# Reading a minibinder interface with a Chitinophaga transcriptional regulator

The target is a helix-turn-helix transcriptional regulator from Chitinophaga, possibly just one domain of it. Its binding site is a largely hydrophobic sheet surface flanked by helices, with charged residues around the rim.

Target sequence: MQTDSDMERHQSLNALIEQNEQLRTRIQRLEDILHHVPAMLYTSDNAQKTVNWCNQGMEEATGFSLEEMADMGMGFFREIMHPDDFELAAIAQQSFKDNKNLFGGVTRIRKRGQDDWRWLVGLAVPFTRDEYGGVREVICAFLDLSVAIDTNEQLAEAMREVLRRQNENLLNKLTAREKDVLELAVKGLNNKEIAQTLNLSRYTVETHRKNIRLKLKVRNTTELIALARKVGYQ

Starting binder: MSRNLRNLRTPRDAERQVEILLDIVARASGWVAVYRRLKDSGELGPDEAEALKAVANELFDEGNDDPEELERRLRRR

Backbone model:
Amino acid sequence: MQTDSDMERHQSLNALIEQNEQLRTRIQRLEDILHHVPAMLYTSDNAQKTVNWCNQGMEEATGFSLEEMADMGMGFFREIMHPDDFELAAIAQQSFKDNKNLFGGVTRIRKRGQDDWRWLVGLAVPFTRDEYGGVREVICAFLDLSVAIDTNEQLAEAMREVLRRQNENLLNKLTAREKDVLELAVKGLNNKEIAQTLNLSRYTVETHRKNIRLKLKVRNTTELIALARKVGYQ
Amino acid sequence: MSRNLRNLRTPRDAERQVEILLDIVARASGWVAVYRRLKDSGELGPDEAEALKAVANELFDEGNDDPEELERRLRRR
Repeated sequence: MQTDSDMERHQSLNALIEQNEQLRTRIQRLEDILHHVPAMLYTSDNAQKTVNWCNQGMEEATGFSLEEMADMGMGFFREIMHPDDFELAAIAQQSFKDNKNLFGGVTRIRKRGQDDWRWLVGLAVPFTRDEYGGVREVICAFLDLSVAIDTNEQLAEAMREVLRRQNENLLNKLTAREKDVLELAVKGLNNKEIAQTLNLSRYTVETHRKNIRLKLKVRNTTELIALARKVGYQ
Repeated sequence: MSRNLRNLRTPRDAERQVEILLDIVARASGWVAVYRRLKDSGELGPDEAEALKAVANELFDEGNDDPEELERRLRRR
């Protein structure tokens, strides 16, 4: 009894150690990808009023290091943003106070020591909140409209893998047969074609589709396909 | 210098932040691709500021984060 309990604890500890190492390795790989994305990525902290993390693309696009951004605080944004666009930050913060979970806009940014403005599309999401519900940290991405990003196959595959893993718990609610039906439905097969492919009746296929919609909390096939595509089905 | 998300947060929170970052890059890159295709086809007109406003108005409509649907709506106008 005591020897079996000790072995169970050691096996559980070893499993946790391996899971943690796998997570750290995956995070490191994805961070390396983020640092080479041709986009400006950063996280800002509303309490410290500074950028507390950014990718290499942010540093290259602005001409400031992360250390310089942190030292400058709010002055960093006043330096690189077009003056007519300063209100966007306040509008974003107000939208988050109004319980929006995504803010987007277009803005003009210049590089250190240059006077030419470049148009960017920006997205921002609240990431953490303080104990009073106020937004503490915001995650932001800005993409230059003059640079195509659609040719980075490695980044696209990493994004699809991450999206699939984010929804793993939802997909794990599906039975193996429901996953088979979902995959074919996303490919555009109708109930007759799915039934023929899986050797099922059309009634059984529709029952699976209904159960999939209930488990994934979507109202119709259009929403189902949109959700499946967001989680990496093709 | 806080270049590594792993040093800022627990591993679970660092994983969440990386996944959110990749997700918003994917969303923004889809919108940029639509903008470039419409600009190259001449459908947004020659004024870059007006073209960017058209993309921004569609990008930030609540619940509309599908670049393919955006492109269909803009092409039909």

The 77-residue binder meets this site with an N-terminal loop and two helices. Every structure here is a model, and every statement about binding comes from computation rather than measurement. Each variant changes the current lead, the best binder so far, beginning with the starting design.

## 1. Asn4Phe/Arg36Glu

Binder Asn4, in the loop, grazes target Glu31 and Trp53, while Arg36 on helix 1 brushes target Leu145, Val147 and Ala148. Together the changes are predicted to diminish binding sharply. No reliable pose emerges, and such light original contacts do not explain the loss.

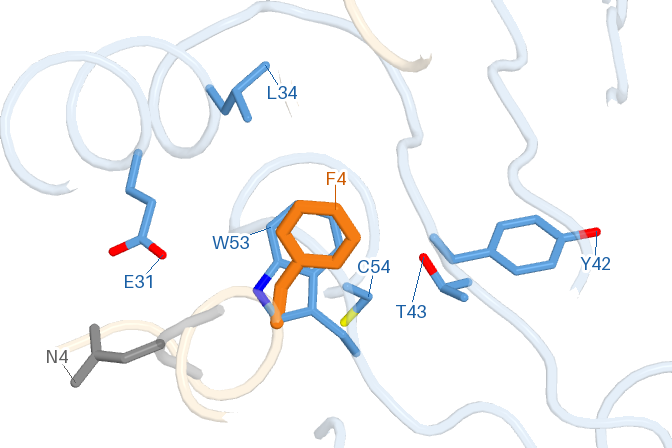
Asn4Phe overlaid on the earlier pose, with the old side chain gray, the new one orange, and target residues including Glu31 and Trp53 blue. In every panel, a dashed line is a polar contact in that particular model; only those that persist from model to model count as bonds in the text.

## 2. Glu19Gln

On helix 1, Glu19 forms a salt bridge with target Arg26 and rests against target Val162. Swapping it for the amide gives a predicted loss and an uncertain placement. Glutamine is nearly the same size, so the missing charge is the likely cause.

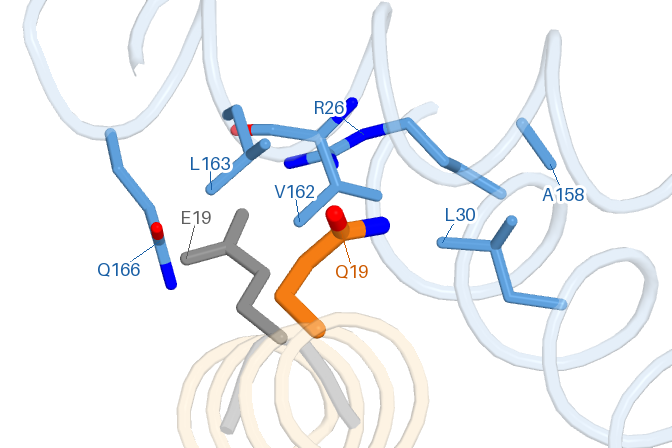
Glu19Gln on the earlier pose, near target Arg26 and Val162.

## 3. Arg3Tyr/Phe60Lys

Loop residue Arg3 skims target His35, Trp53 and Leu66, and Phe60 on helix 2 lies over target Gly104 and Gly105. The predicted loss is large, with no convincing complex. Glycines leave a flat surface that probably suits a ring better than lysine, though either change could be responsible.

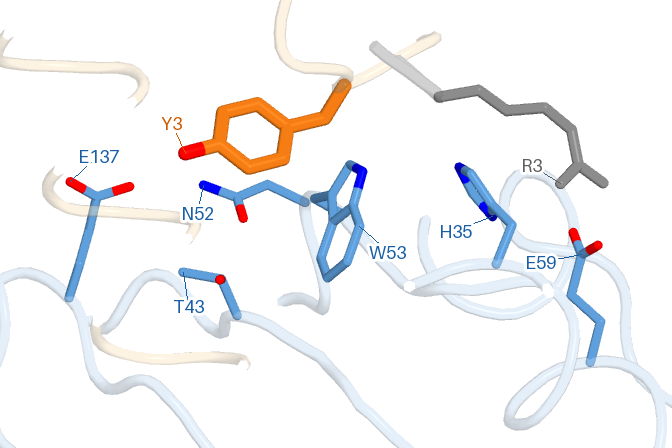
Arg3Tyr on the earlier pose, near target His35, Trp53 and Glu59.

## 4. Arg6His/Ile24Phe

Binder Arg6 hydrogen-bonds from the loop to target Gln28, while Ile24 on helix 1 sits against target Ile139, Cys140 and Ala141. Predicted binding falls steeply, and the pose is doubtful. Phenylalanine may be too bulky so close to the sheet, but losing the arginine could also matter.

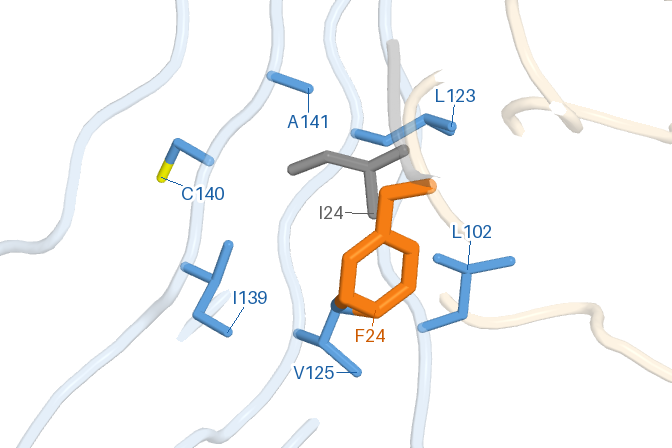
Ile24Phe beside target Ile139, Cys140 and Ala141.

## 5. Arg9Lys/Ile24Ser

In the loop, Arg9 pairs with target Glu137 and leans on target Phe127; binder Ile24 covers the strand just described. This combination brings a large predicted loss, without a dependable pose. Serine would leave hydrophobic surface uncovered, so position 24 may need a medium-sized nonpolar residue, although neither variant tests it alone.

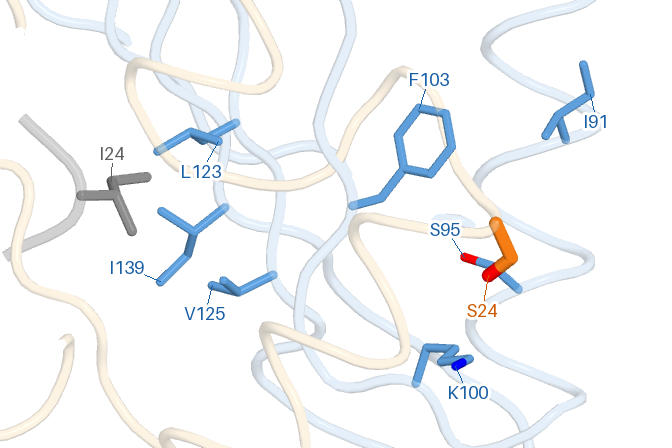
Ile24Ser on the earlier pose, near target Leu123, Val125 and Ile139.

## 6. Glu15Asn/Glu19Gln

Both helix 1 glutamates form salt bridges with target Arg26, and Glu15 also touches target Leu23 and Ile27. Neutralizing the pair is predicted to diminish binding greatly, leaving the docking unresolved. The loss exceeds that from Glu19Gln alone, suggesting that Glu15 makes its own contribution through charge or packing.

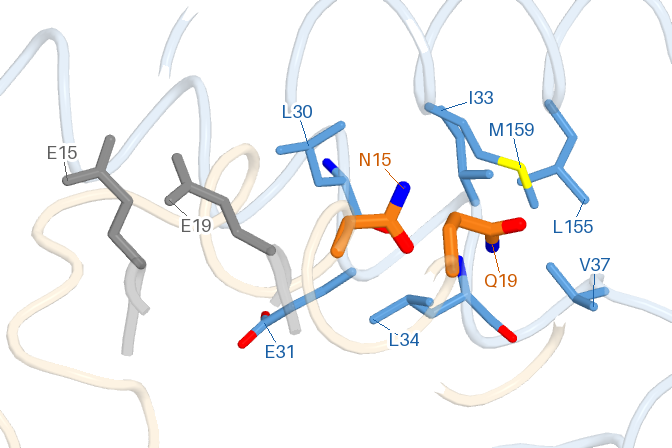
Glu15Asn/Glu19Gln on the earlier pose, near target Leu30, Glu31 and Leu34.

## 7. Arg16Phe/Glu48Ile

Arg16 on helix 1 lies against target Phe127, whereas Glu48, in a binder loop, has no lasting target contact. A large predicted loss follows, with no trustworthy pose. Trading two charges for hydrophobic groups may disturb the binder itself, but the contacts cannot settle this.

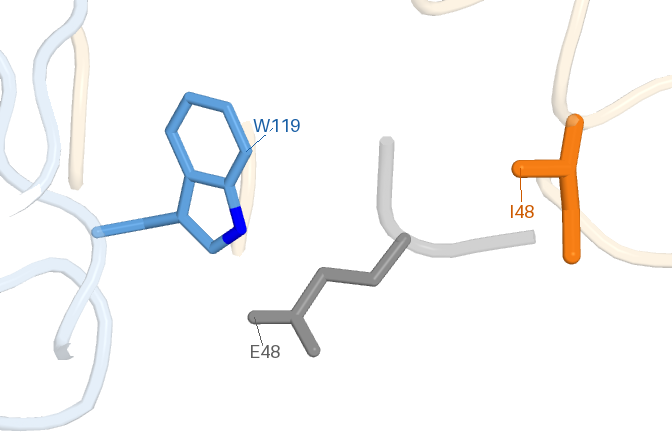
Glu48Ile on the earlier pose, near target Trp119.

## 8. Tyr35Leu

Tyr35, late in helix 1, touches target Leu145. Leucine here is predicted to boost binding, and this variant becomes the current lead. Leu35 keeps that contact, while binder Val32 reaches target Val121 and binder Lys53 pairs with target Asp85, albeit near the like charge of target Arg108. The gain may reflect this resettling more than a preference for leucine.

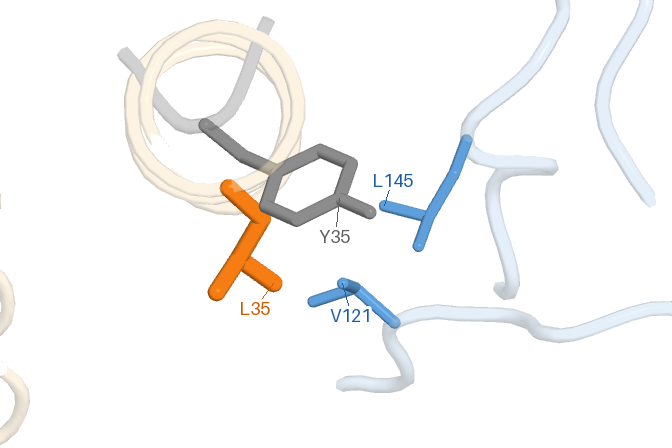
Tyr35Leu beside target Val121 and Leu145.

## 9. Arg3Tyr

In the current lead, Arg3 makes a backbone hydrogen bond to target Trp53, pairs with target Glu59 and touches target Leu66. Tyrosine causes a large predicted loss, and the binder has no clear placement. Its inability to keep the salt bridge is a plausible reason. This change alone might therefore account for variant 3.

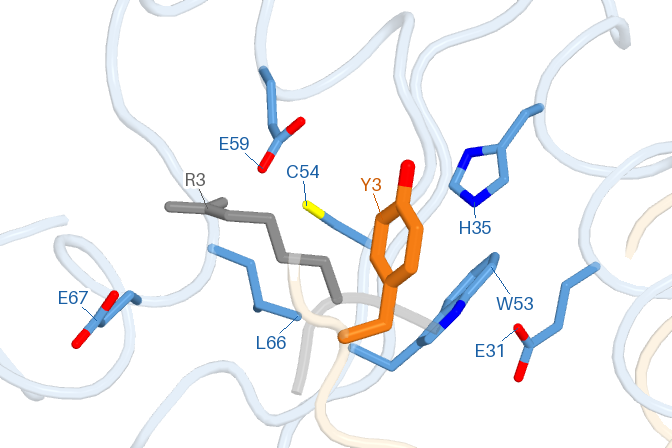
Arg3Tyr beside target Trp53, Glu59 and Leu66.

## 10. Leu22Asn/Arg27Glu

From helix 1, Leu22 nestles among target Leu30, Leu34, Ala158 and Val162, and Arg27 rests on target Leu123. The changes are predicted to diminish binding severely, yielding no credible pose. Burying a polar amide among those nonpolar residues is probably costly, though the charge reversal may contribute.

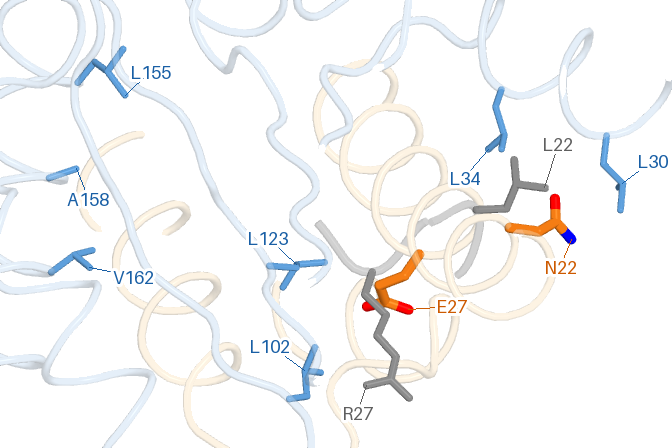
Leu22Asn/Arg27Glu with target Leu30, Leu34, Leu123 and Val162.

## 11. Gln17His/Leu21Tyr

Gln17 on helix 1 hydrogen-bonds to target Thr43 and touches target Phe127 and Ile139. One turn along, Leu21 meets target Leu34, Leu41, Trp53 and Ile139. Predicted binding is about the same, so the current lead stays.

Both new residues preserve the old contacts, and Tyr21 adds hydrogen bonds to the target's Tyr42 backbone and Thr43. Those bonds may only repay the cost of stripping water from the hydroxyl.

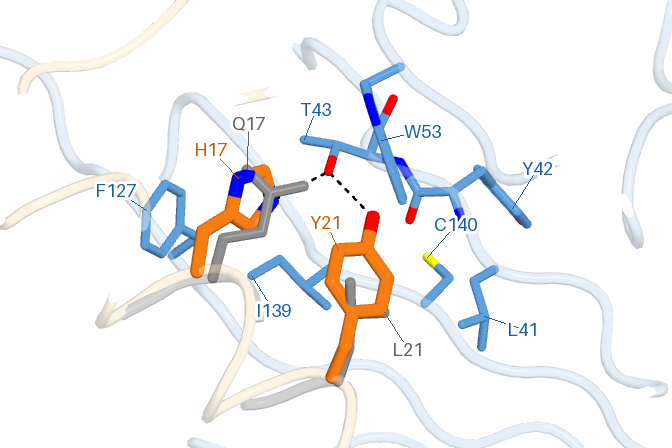
Gln17His/Leu21Tyr with target Tyr42, Thr43, Trp53 and Phe127.

## 12. Leu5Phe/Ala28Asn

Loop residue Leu5 lies against target Glu31 and Trp53, with a backbone hydrogen bond to the former. Ala28 on helix 1 faces target Leu123 and Leu143. The result is a large predicted loss and an unreliable pose. Asparagine seems poorly suited to a snug spot between leucines, but the larger ring could also displace the loop.

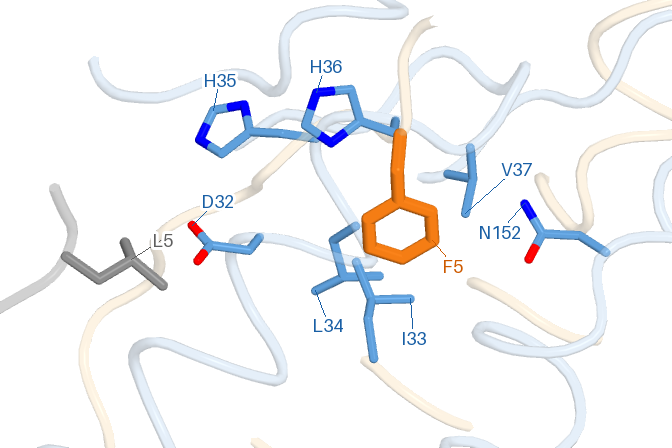
Leu5Phe on the earlier pose, near target Leu34 and His35.

## 13. Ile20Phe

Ile20 on helix 1 fits against target Phe127 and Ile139. This single change is predicted to diminish binding strongly, and no well-defined complex results. Both side chains are hydrophobic, so the likely problem is shape, with the ring propping the helix off the sheet.

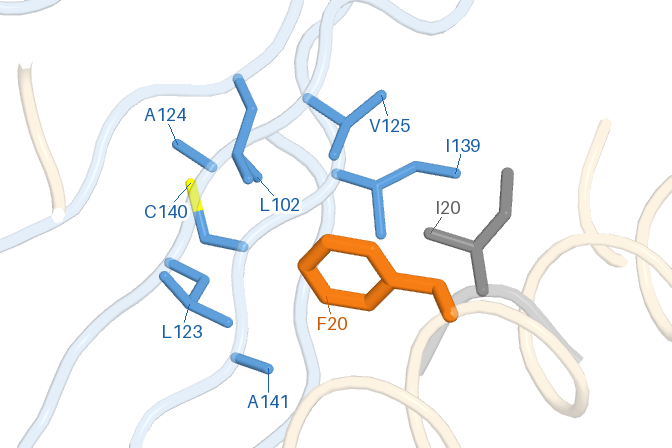
Ile20Phe beside target Leu123, Val125 and Ile139.

## 14. Lys39Gln/Lys53Arg

Lys39 on helix 1 has no persistent target contact, and Lys53 on helix 2 pairs with target Asp85 near target Arg108. The two changes give a predicted gain, and both pass into the current lead.

Gln39 grazes target Trp119 and Leu145, while Arg53 lies on target Phe103 and Gly105. The binder's N-terminus picks up target Ala70 and His35, and its Arg27 leaves target Leu123. Arginine's flat end may pack well on the sheet, but neither change can be credited separately.

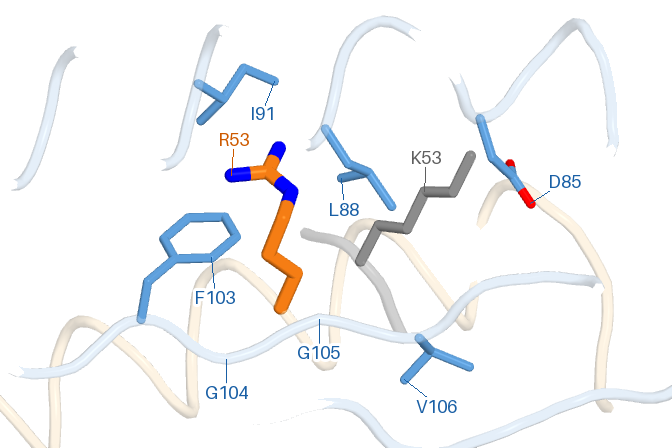
Lys53Arg beside target Asp85, Phe103 and Gly105.

## 15. Arg12Glu/Leu35Tyr

Arg12 on helix 1 makes no consistent target contact, while Leu35 now touches target Val106, Val121 and Leu145. Reversing the charge and restoring tyrosine is predicted to boost binding, making this the current lead.

Glu12 also has no steady partner, and Tyr35 keeps only target Leu145. Binder Arg36 gains a hydrogen bond to the target's Ser146 backbone, binder Leu52 reaches target Leu145, and binder Arg53 pairs with target Asp85, while contacts with target Val121 and His35 lapse. Since leucine was favored earlier, either the context has shifted or Glu12 helps indirectly, perhaps by stabilizing the start of its helix.

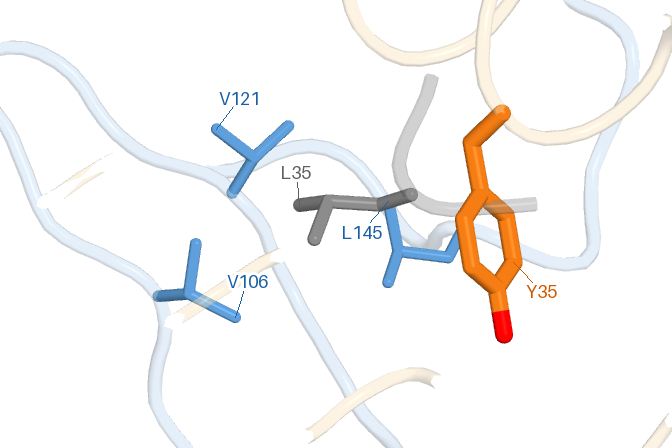
Leu35Tyr beside target Val106, Val121 and Leu145.

## 16. Arg36Lys

Besides its hydrogen bond to target Ser146, binder Arg36 rests against target Val147 and Ala148. Lysine leaves predicted binding essentially unchanged and is not kept. It only brushes this target loop, suggesting that the hydrogen bond contributes little.

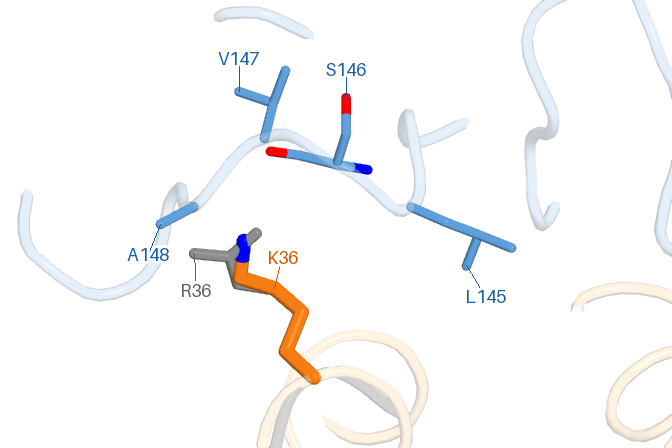
Arg36Lys beside target Ser146, Val147 and Ala148.

## 17. Pro11Val

Pro11, at the start of helix 1, touches target Leu23. There is no clear predicted gain or loss, and the current lead stands. Valine keeps that contact and adds target Arg24, so this edge position seems to accept either small nonpolar residue.

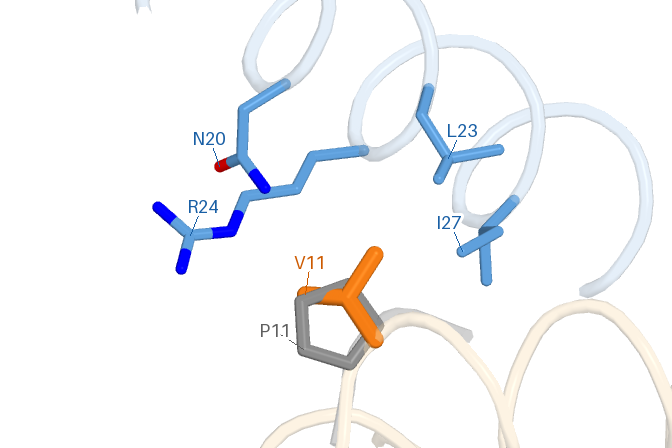
Pro11Val beside target Leu23 and Arg24.

## What this target wants from a binder

The best design is variant 15, which carries Arg12Glu/Lys39Gln/Lys53Arg and shows a large predicted gain over the start.

Final binder: MSRNLRNLRTPEDAERQVEILLDIVARASGWVAVYRRLQDSGELGPDEAEALRAVANELFDEGNDDPEELERRLRRR

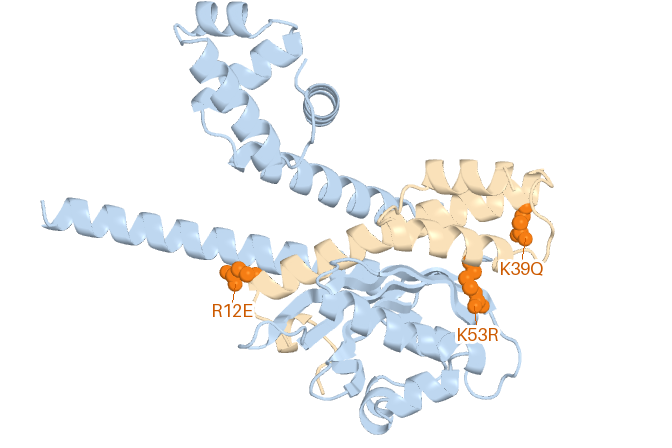
The final complex, with the target pale blue, the binder pale orange and side chains that differ from the start as orange spheres.

The predictions favor a closely fitted aliphatic face on binder helix 1. Ile20, Leu21, Ile24 and Ala28 cover the target's sheet, and Leu22 sits against its helices. Aromatic bulk is disfavored at position 20. Paired changes also argue, less firmly, against a ring at 24 or polar residues at 22, 24 and 28, although Tyr21 is tolerated alongside His17.

Around that core, the models favor complementary charges: binder Glu15 and Glu19 facing target Arg26 and Arg165, and binder Arg3 facing target Glu59. On helix 2, the best design sets Arg53 by target Asp85 and Phe60 over target Gly104, though neither is tested alone. Binder positions 11, 35 and 36 appear to allow some latitude. Above all, the predictions favor leaving the core uncrowded and keeping the charges at binder positions 3, 15 and 19.